# Design review: a minibinder for a Pseudoalteromonas DUF72 protein

The target is a DUF72 domain-containing protein from Pseudoalteromonas.

Target sequence: MLYIGCPQWSSSAWKGNLFSRQCKNADMLSEYAQHFNSVEGNTSFYADPSPDTVLRWAASVPDEFKFTFKFHRRFSHELQLTNVQHELTNWLNLFAPLFEKTGQIMLQLPKAFAPQHLAKLAAFIDLLPKELNYGVEVRHPDFFKKGEAEIALNQLLMAHNINRIAMDTRALFAVKPTTEALIDAQLKKPHLPVHAIATGSQPMARFVIADLENDYKTFYQPW

Starting binder: MIRDIKLDPPIYIYIEPLDPGRDPTDGRVEGVIFQLEDDVVRFVPRDDPAYAEEAEEAEALRRLLRGVDLSPVDVLEALVESRRR

The predicted pose of the binder on its target:
């Protein structure tokens, strides 16, 4: 099965295209699920939903549909994976009604998460329920040099059947940034090699596709 | 080059357009990807002679992202290959 989707399900700009022109905000998820069998619910990184919101999300999509959620940034960025057991238990209880429709839960690590922090990641992984599927995205350059740090990361993730998330920004960085959106994206998105390594049984990849103004064909020629 | 790609166990792909107003199915299209079977997807390049027929069949289902950029397909195949090891 290929699960494919966007990093969000809501945009008023999609009315009259992806969505019906009459689409209300409350109906966007159910209309999204008519076109895609998966979504990355990126809002979970910034805010916990209410329990009623979680139940509404579960009811809005078919049984075959899969969400991917991010762990809230307090785990990875604020607490740096330390002393997180209480917060993690609460977060897992909040999302539990969605677990049957969850493809994986992703941990997005900051650039500052370096090879010397791998023991913190290992300890965090030991807290995770085994019945769920997880992915980890790293951003520190030392994990992309094919050295001892990258091997250690990949071995840790393989030992636990946890996916190393591939992030492909080649499209974004192949263009000259001529708009504020492109400039902002090139400043915020990682510019790292693409290492597509299946450390888990159900891999995940994320892509940023630039809206090309000038050189679309150069971007896509290798295939 | 039409490619049939076996996806068992499943693989997850998420595509972010930089323009949030862009319809994610209305892109610069190098081909179509659609579900052929539960565990097999087909990629049909835009310049393949079968593209028009295959795209018409895929559109009727609206289950997969039309206009998938070739970059996702090379990474998808790399993940399938890596998983076999």
């Amino acid at each position: 099965m290929l699960y494919i989707g966007c990093p969000q399900w809501s945009s008023s700009a999609w009315k009259g295209n992806l969505f019906s022109r009459q689409c209300k905000n409350a109906d966007m998820l159910s209309e999204y699920a008519q076109h895609f069998n998966s979504v990355e619910g990126n809002t979970s990184f910034y805010a916990d939903p209410s329990p009623d919101t979680v139940l509404r999300w579960a009811a809005s999509v078919p049984d075959e549909f899969k969400f991917t959620f991010k762990f809230h940034r307090r785990f990875s960025h604020e607490l740096q994976l330390t002393n997180v057991q209480h917060e993690l238990t609460n977060w897992l209880n909040l999302f539990a009604p969605l677990f049957e429709k969850t493809g994986q839960i992703m941990l997005q690590l900051p650039k500052a998460f370096a090879p010397q922090h791998l023991a913190k990641l290992a300890a965090f992984i030991d807290l995770l329920p085994k019945e769920l599927n997880y992915g980890v995205e790293v951003r520190h350059p030392d994990f992309f040099k094919k050295g001892e740090a990258e091997i250690a990361l990949n071995q840790l993730l393989m030992a636990h059947n946890i996916n190393r998330i591939a992030m492909d920004t080649r499209a974004l960085f192949a263009v000259k940034p001529t708009t504020e959106a492109l400039i902002d994206a090139q400043l915020k998105k990682p510019h790292l090699p693409v290492h597509a390594i299946a450390t888990g049984s159900q891999p995940m990849a994320r892509f940023v596709i630039a809206d090309l103004e000038n050189d679309y064909k150069t971007f896509y020629q290798p295939w | 080059m039409i490619r049939d790609i076996k996806l068992d166990p499943p693989i997850y792909i998420y595509i972010e357009p930089l323009d949030p107003g862009r319809d994610p199915t209305d892109g610069r299209v190098e081909g179509v990807i659609f579900q052929l079977e539960d565990d097999v997807v087909r990629f049909v390049p835009r310049d393949d002679p079968a593209y028009a027929e295959e795209a018409e069949e895929a559109e009727a289902l609206r289950r997969l992202l039309r206009g998938v950029d070739l970059s996702p397909v090379d990474v998808l195949e790399a993940l399938v290959e890596s998983r076999r090891r």

All structures here are computer models, and every effect on binding is predicted from them rather than measured.

## 1. P72M+A78G

Both substitutions lie in the binder's second helix, where P72 rests against target F207 and A78 grazes target A196. With the pair in place, predicted binding rises, and the variant becomes the running best.

M72 keeps the F207 contact, G78 has no lasting partner, and binder S71 loses its hydrogen bonds to target D168 and R170. Flexible methionine may fit the aromatic ring better than proline, though neither substitution is tested alone.

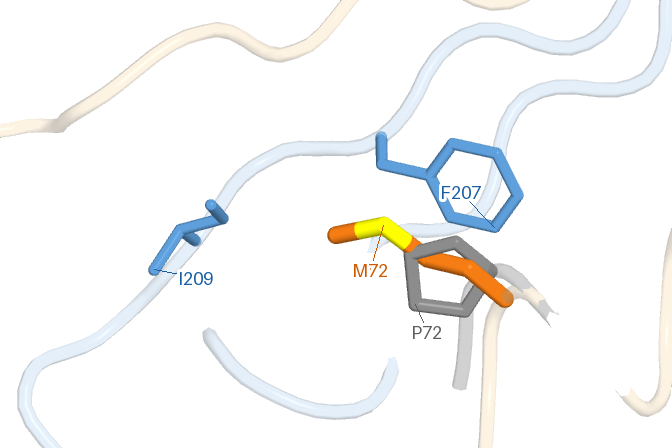
P72M beside target F207 and I209, with the old side chain gray, the new one orange and target residues blue. These views use one predicted model apiece and draw its polar contacts as dashes; some don't hold up in repeat predictions, and the text doesn't count them.

## 2. Q35E+R66L

Both positions are on binder strands: Q35 brushes target M1 and L2, and R66 brushes target I4 and Y220. The predicted binding verdict is much worse.

The binder repositions, E35 finds no partner, and L66 only skims target I209. Binder D38 and L65 lose their hold on the target's first residues. A charge near those nonpolar side chains may be unwelcome, but either substitution could be responsible.

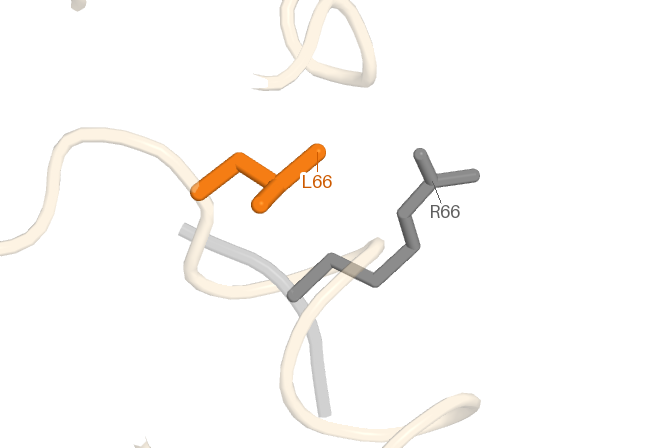
R66L, with the old binder laid onto the new pose and no target residue near enough to draw.

## 3. L79E

Binder L79, in the second helix, nestles against target A196, I197 and P203. In the model, L79E makes the binder far less sticky toward the target.

The variant cannot be placed reliably, so its contacts are unknown. This nonpolar patch probably offers a carboxylate nothing in return for the water it must shed.

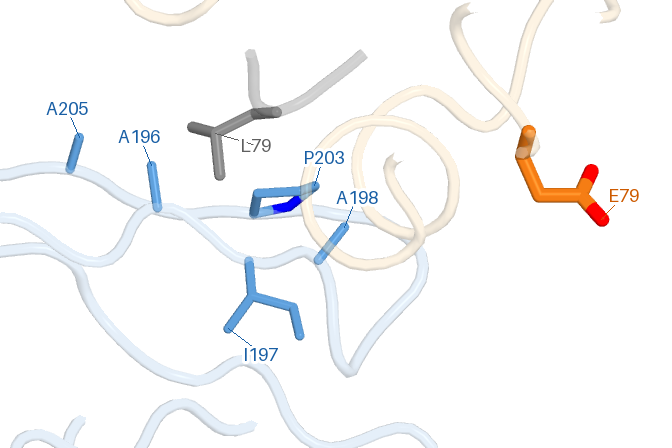
L79E laid onto the earlier design's pose, with target A196, I197, A198, P203 and A205.

## 4. G21F+V41S+E59R+L64Q

Binder loop residue G21 lightly touches target A13, W14 and N17, and strand residue V41 meets target L2. E59, in the first helix, and loop residue L64 both lean on target W223, with E59 also hydrogen-bonding to it. Where these substitutions are made, predicted affinity falls sharply.

The binder settles differently. F21, S41 and R59 make no consistent contact, while Q64 reaches target V175 and the K176 backbone. Losing nonpolar contact at L2 and W223 may contribute, but no single cause can be separated.

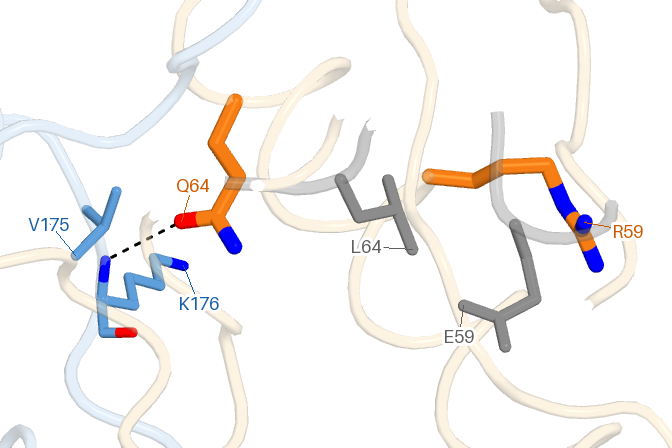
L64Q and E59R with target V175 and K176, the old binder laid onto the new pose.

## 5. D39G

Binder D39 sits in a loop just within reach of target M1. Against the running best, the D39G variant roughly ties on predicted affinity and is not kept.

G39 stays equally marginal. Binder L64 gains target I4, while D38 and L65 let go of target M1 and L2. The aspartate side chain appears to add little.

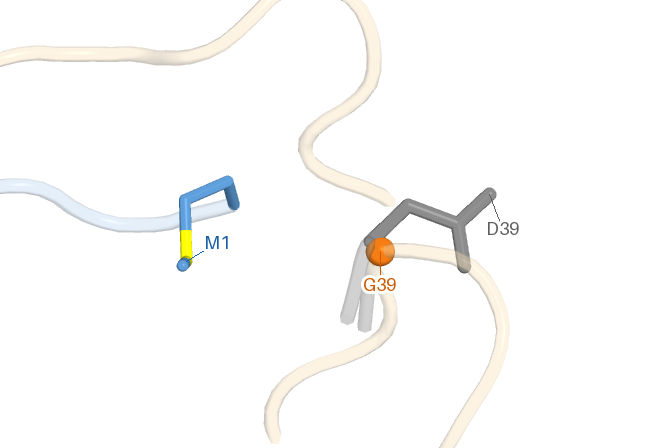
D39G beside target M1.

## 6. L18V+G21D+E30D+R66F

Binder loop residue L18 lies against target L172, L182 and V208 through A210. G21 skims target A13, W14 and N17, while on the strands E30 skims target Y216 and R66 skims target I4 and Y220. Binding rises with this set, per the model, and all four substitutions carry forward.

V18 keeps the backbone bond to target I209 and now fits against A181, L182, A185 and A210. D21 settles on target A13, D30 remains peripheral, and F66 engages target I4 and F36. An aromatic ring plausibly suits that hydrophobic pair, which leucine did not engage, but the credit belongs to the set.

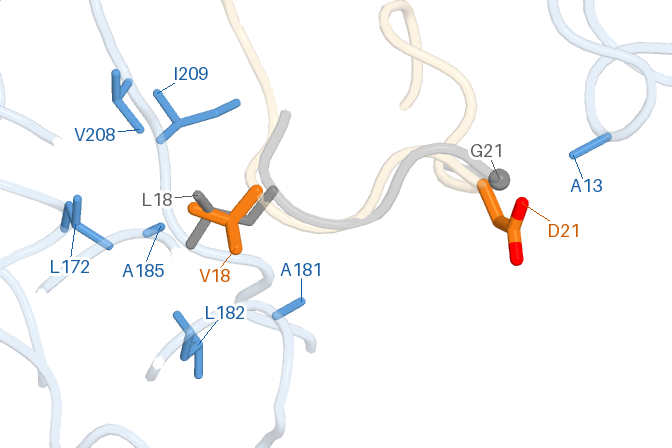
L18V and G21D among target A13, L172, A181, L182, A185, V208 and I209.

## 7. L79E

In the updated binder, L79 still covers target A196, I197 and P203. The computed verdict on L79E is much weaker binding.

E79 has no stable partner and the binder docks differently: its N-terminal residues pick up target M1, L2 and F36, while its T25 and F66 lose their contacts. The same result in two backgrounds suggests that this patch needs a nonpolar partner.

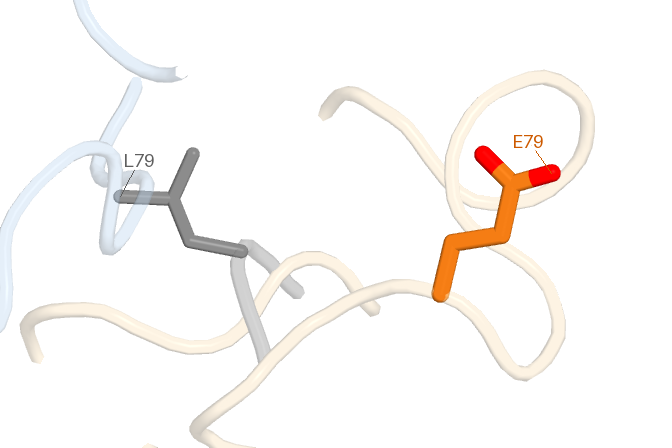
L79E, with the old binder laid onto the new pose and no target residue close enough to show.

## 8. Y14N

Binder Y14, on the second strand, bonds through its backbone to target A205 and F207. Its side chain contacts target G5, S38, V39, E40, T68 and M204, hydrogen-bonding to S38 and T68. Y14N leaves the modelled binder about as sticky as before, and tyrosine stays.

N14 preserves the backbone pairing, touches target C6 and R206, and hydrogen-bonds to E40. Binder Y12 gains target T68. These replacements may offset the missing ring in a partly polar site.

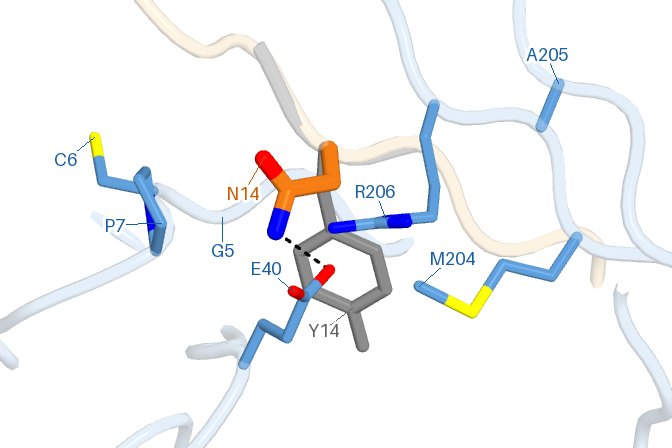
Y14N with target G5, C6, P7, E40, M204, A205 and R206.

## 9. Q35N

Binder Q35, on the third strand, makes only glancing contact with target M1 and L2. Where Q35N is made, predicted affinity climbs, giving a new running best.

N35 sits snugly against both residues and hydrogen-bonds to the L2 backbone. Binder I33 also gains target L2, L64 gains target H35, and D19 forms a backbone hydrogen bond with target D211. The shorter neutral amide probably lines up with the target's main chain better than glutamine or glutamate.

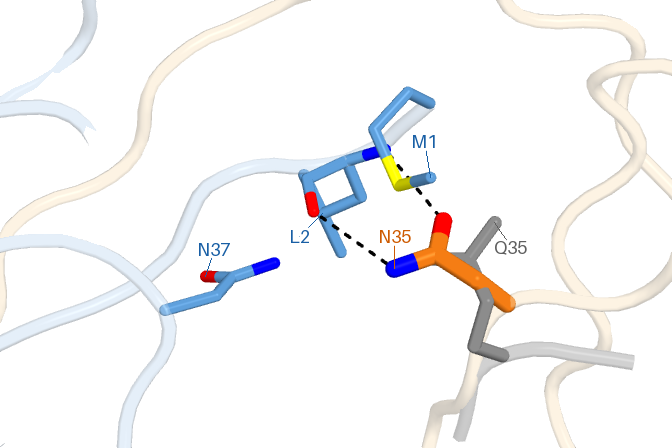
Q35N next to target M1, L2 and N37.

## 10. L7I+Y12A+D30I+L76I

Binder loop residue L7 holds target M1 and L2, and strand residue Y12 lies against target Y3, K66, G103 and M204. D30 and helix residue L76 just reach target Y220 and L2, respectively. Against the running best, this variant loses heavily on predicted affinity.

I7 keeps the leucine's contacts, I30 meets target Y216, and I76 has no regular partner. A12 retains only its backbone bonds to target P203 and A205. Removing the broad tyrosine ring is the likeliest cause, although it is not isolated.

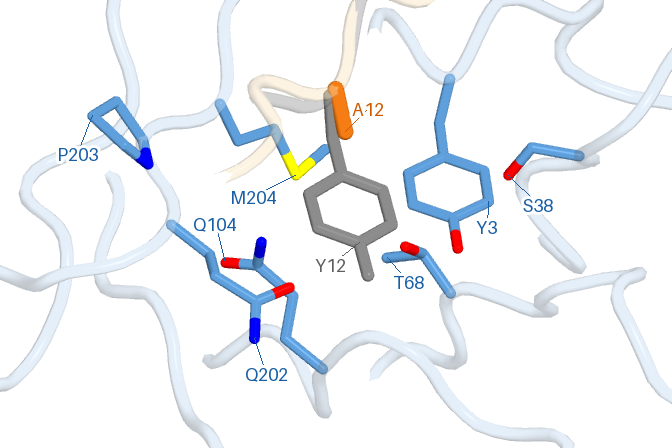
Y12A with target Y3, S38, T68, Q104, Q202, P203 and M204.

## 11. T25A

Binder loop residue T25 rests on target F36. With T25A, binding holds about steady, per the model, and the running best is unchanged.

A25 touches target L18 instead, while binder D23 gains target W14 and D26 hydrogen-bonds to target N17. The loop seems able to trade one small contact for others.

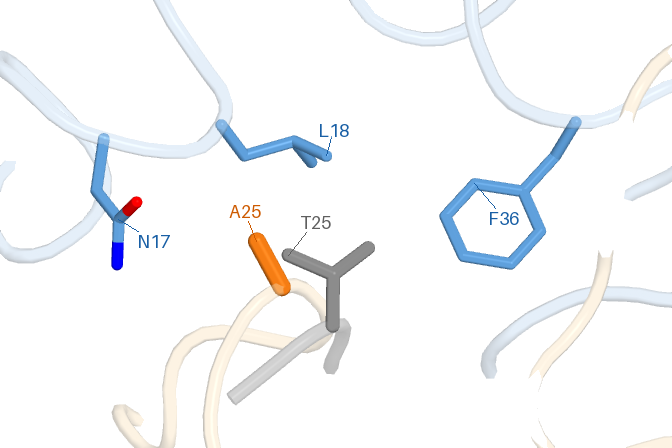
T25A near target N17, L18 and F36.

## 12. D19R+P24K

In the same binder loop, D19 forms a backbone hydrogen bond with target D211 despite their like charges, and P24 tucks against target C6, W14, L18 and F36. The predicted verdict for the pair is worse binding.

R19 forms no salt bridge and only grazes target T179, A181 and D211. K24 makes no lasting contact, and binder P20 and D21 lose their links to target Q8, S11 and A13. Lysine probably suits the hydrophobic cluster poorly, though either substitution could loosen the loop.

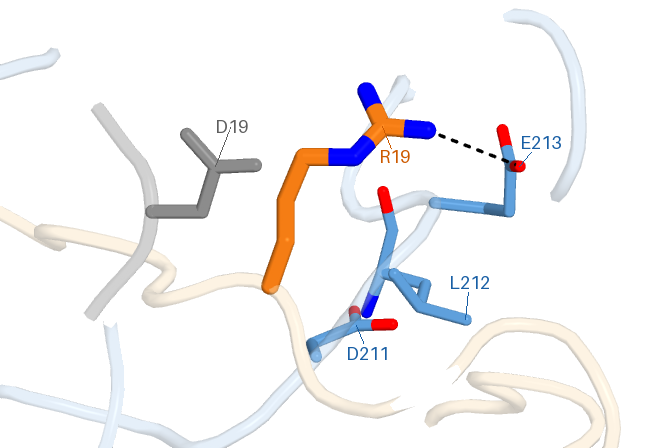
D19R with target D211, L212 and E213, the old binder laid onto the new pose.

## 13. Y14I+I15M

On the second strand, binder Y14 hydrogen-bonds to target S38 and T68, while I15 contacts target I4 and I209. Together, these substitutions render the binder less sticky in the model.

Backbone pairing survives, and M15 keeps the same partners. I14 touches target G5, C6, P7, E40 and M204 but offers no side-chain hydrogen bond. Since asparagine is tolerated there, lost polarity may matter more than lost size, though M15 could also contribute.

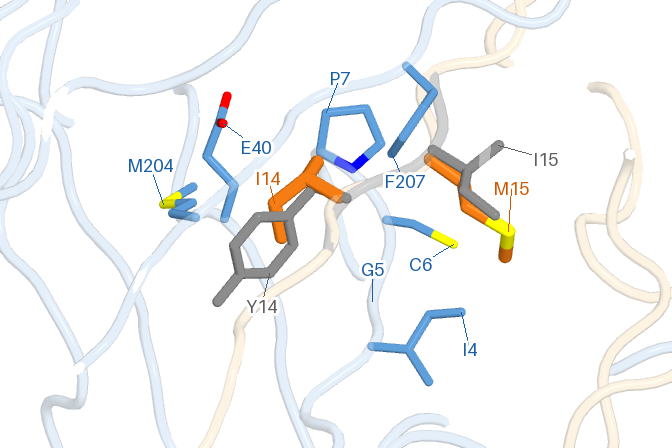
Y14I and I15M with target I4, G5, C6, P7, E40, M204 and F207.

## 14. V18L+R22A+D30E+V75F

Binder V18 fits against target A181, L182 and A185, and loop residue R22 forms a salt bridge with target D211. D30 skims target Y220, and helix residue V75 touches target F207. Where these substitutions are made, expected affinity drops steeply.

L18 returns to target L172, E30 grazes target K217, and F75 spreads over target A196, A205 and F207. A22 keeps its backbone bond to target W14 but loses the salt bridge, and binder D19 also loses its bond to D211. Releasing D211 is a plausible cost, with crowding by F75 another possibility.

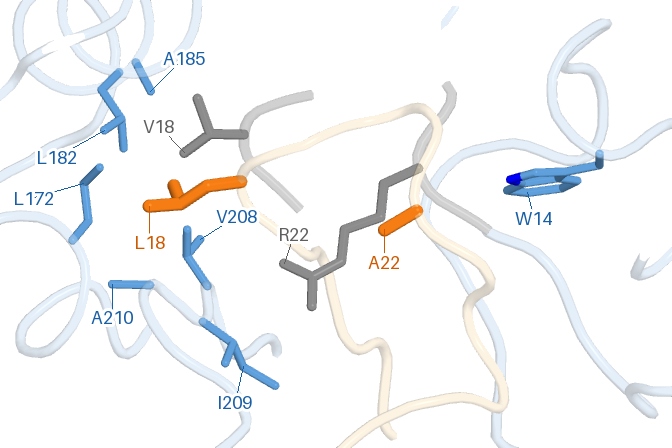
V18L and R22A with target W14, L172, L182, A185, V208, I209 and A210.

## 15. P10I+P17R+R28Q+R83S

Binder P10, just before the second strand, contacts target M1, Y3 and Q202, and P17, at its end, meets target I209. Loop residue R28 brushes target Y216, and helix residue R83 hydrogen-bonds to the target S201 backbone. Against the running best, this variant loses by a wide margin on predicted affinity.

R17 gains a salt bridge to target D211 and Q28 settles on Y216. However, I10 loses M1, S83 loses S201, and binder L7 loses its backbone bond to M1. The prolines may help shape the strand's ends, but their role is not tested separately.

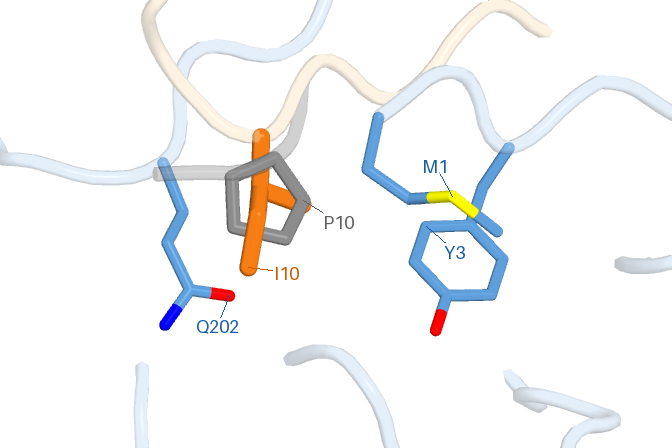
P10I with target M1, Y3 and Q202.

## 16. L7F

Binder L7 lies against target M1 and L2 and shares a backbone bond with M1. With L7F, binding drops, per the model.

F7 keeps all those contacts, while binder L64 loses target H35 and F36. The larger ring may nudge the binder's fit, but the local contacts do not explain the decline.

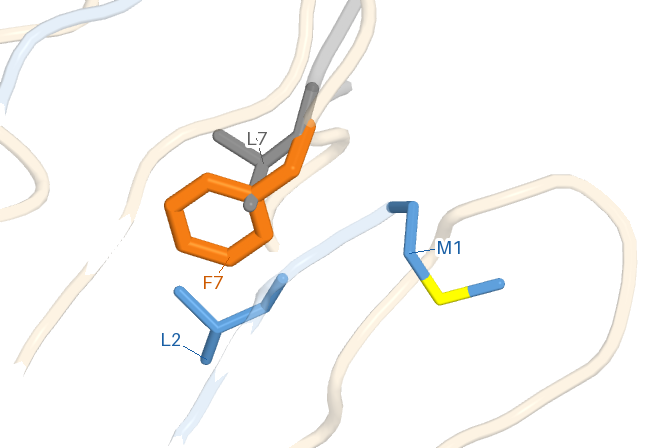
L7F beside target M1 and L2.

## 17. D19Q+D30L

Binder D19 sits against target D211 with a backbone hydrogen bond, and D30 only just reaches target Y220. The computed verdict is much worse binding.

Q19 merely brushes target T179 and A181, and L30 has no steady partner. Binder D21 loses its hydrogen bond to target S11, and L64 trades target H35 and N37 for I4. As with arginine, removing the like charge brings no predicted benefit in this combination. Aspartate may help hold the loop's shape, though D30L could share the cost.

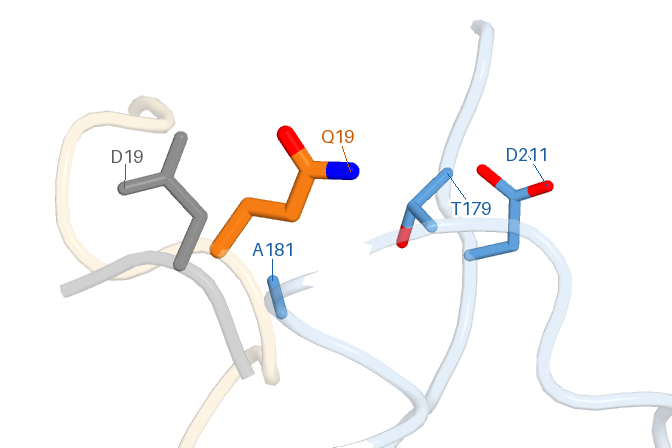
D19Q near target T179, A181 and D211.

## 18. E16Y+V18A

Binder E16, on the second strand, touches target P7 and forms a salt bridge with target K189, while V18 fills the space by target A181, L182 and A185. The pair renders the modelled binder far less sticky.

Y16 adds contact with target R206 through V208 and hydrogen-bonds to E40 and R206, but the salt bridge is gone. A18 keeps only its backbone bond to target I209, and binder D19 and D21 lose hydrogen bonds. The new contacts apparently cannot repay the lost charge pair and nonpolar fit.

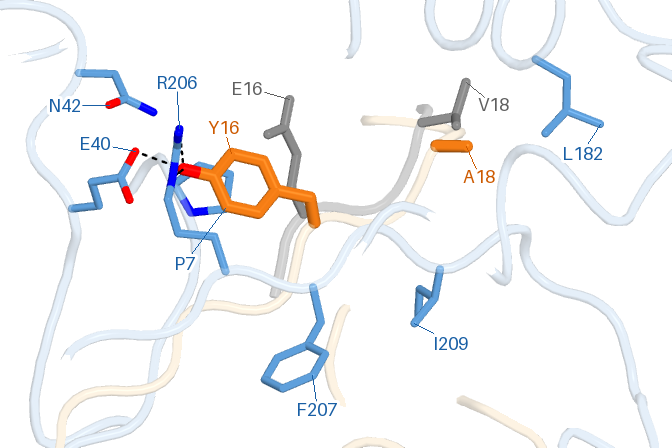
E16Y and V18A with target P7, E40, N42, L182, R206, F207 and I209.

## What this target wants from a binder

The best design is variant 9, which carries L18V+G21D+E30D+Q35N+R66F+P72M+A78G. It has a confidently modelled interface and is predicted to bind far better than the start.

Final binder: MIRDIKLDPPIYIYIEPVDPDRDPTDGRVDGVIFNLEDDVVRFVPRDDPAYAEEAEEAEALRRLLFGVDLSMVDVLEGLVESRRR

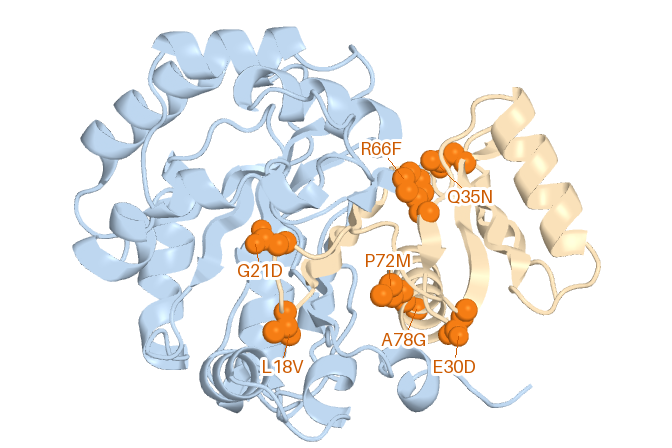
The final complex, with the target pale blue, the binder pale orange and side chains that differ from the start as orange spheres.

The predictions favor a binder strand, residues 11 to 17, that pairs through its backbone with target M1 to G5 on one side and P203 to I209 on the other. Along it, they favor a large ring at 12, nonpolar side chains at 13 and 15, a hydrogen-bonding tyrosine or asparagine at 14, and glutamate at 16 facing target K189.

In the following binder loop, the favored arrangement has valine at 18, aspartate at 19 and 21, arginine at 22 for target D211, and proline at 24 against target W14 and F36. Most of these preferences come from combined substitutions and remain tentative. Binder positions 25 and 39 tolerate smaller residues.

Elsewhere on the binder, the clearest single-substitution evidence favors asparagine at 35 for the target L2 backbone, leucine over phenylalanine at 7, and leucine over glutamate at 79. Phenylalanine at 66 and methionine at 72 supply nonpolar contact in the favored combinations.

The predictions argue against placing charge on the target's A196, I197 and P203 patch, stripping side chains from hydrophobic sites, or giving up the salt bridges to K189 and D211 in exchange for added bulk.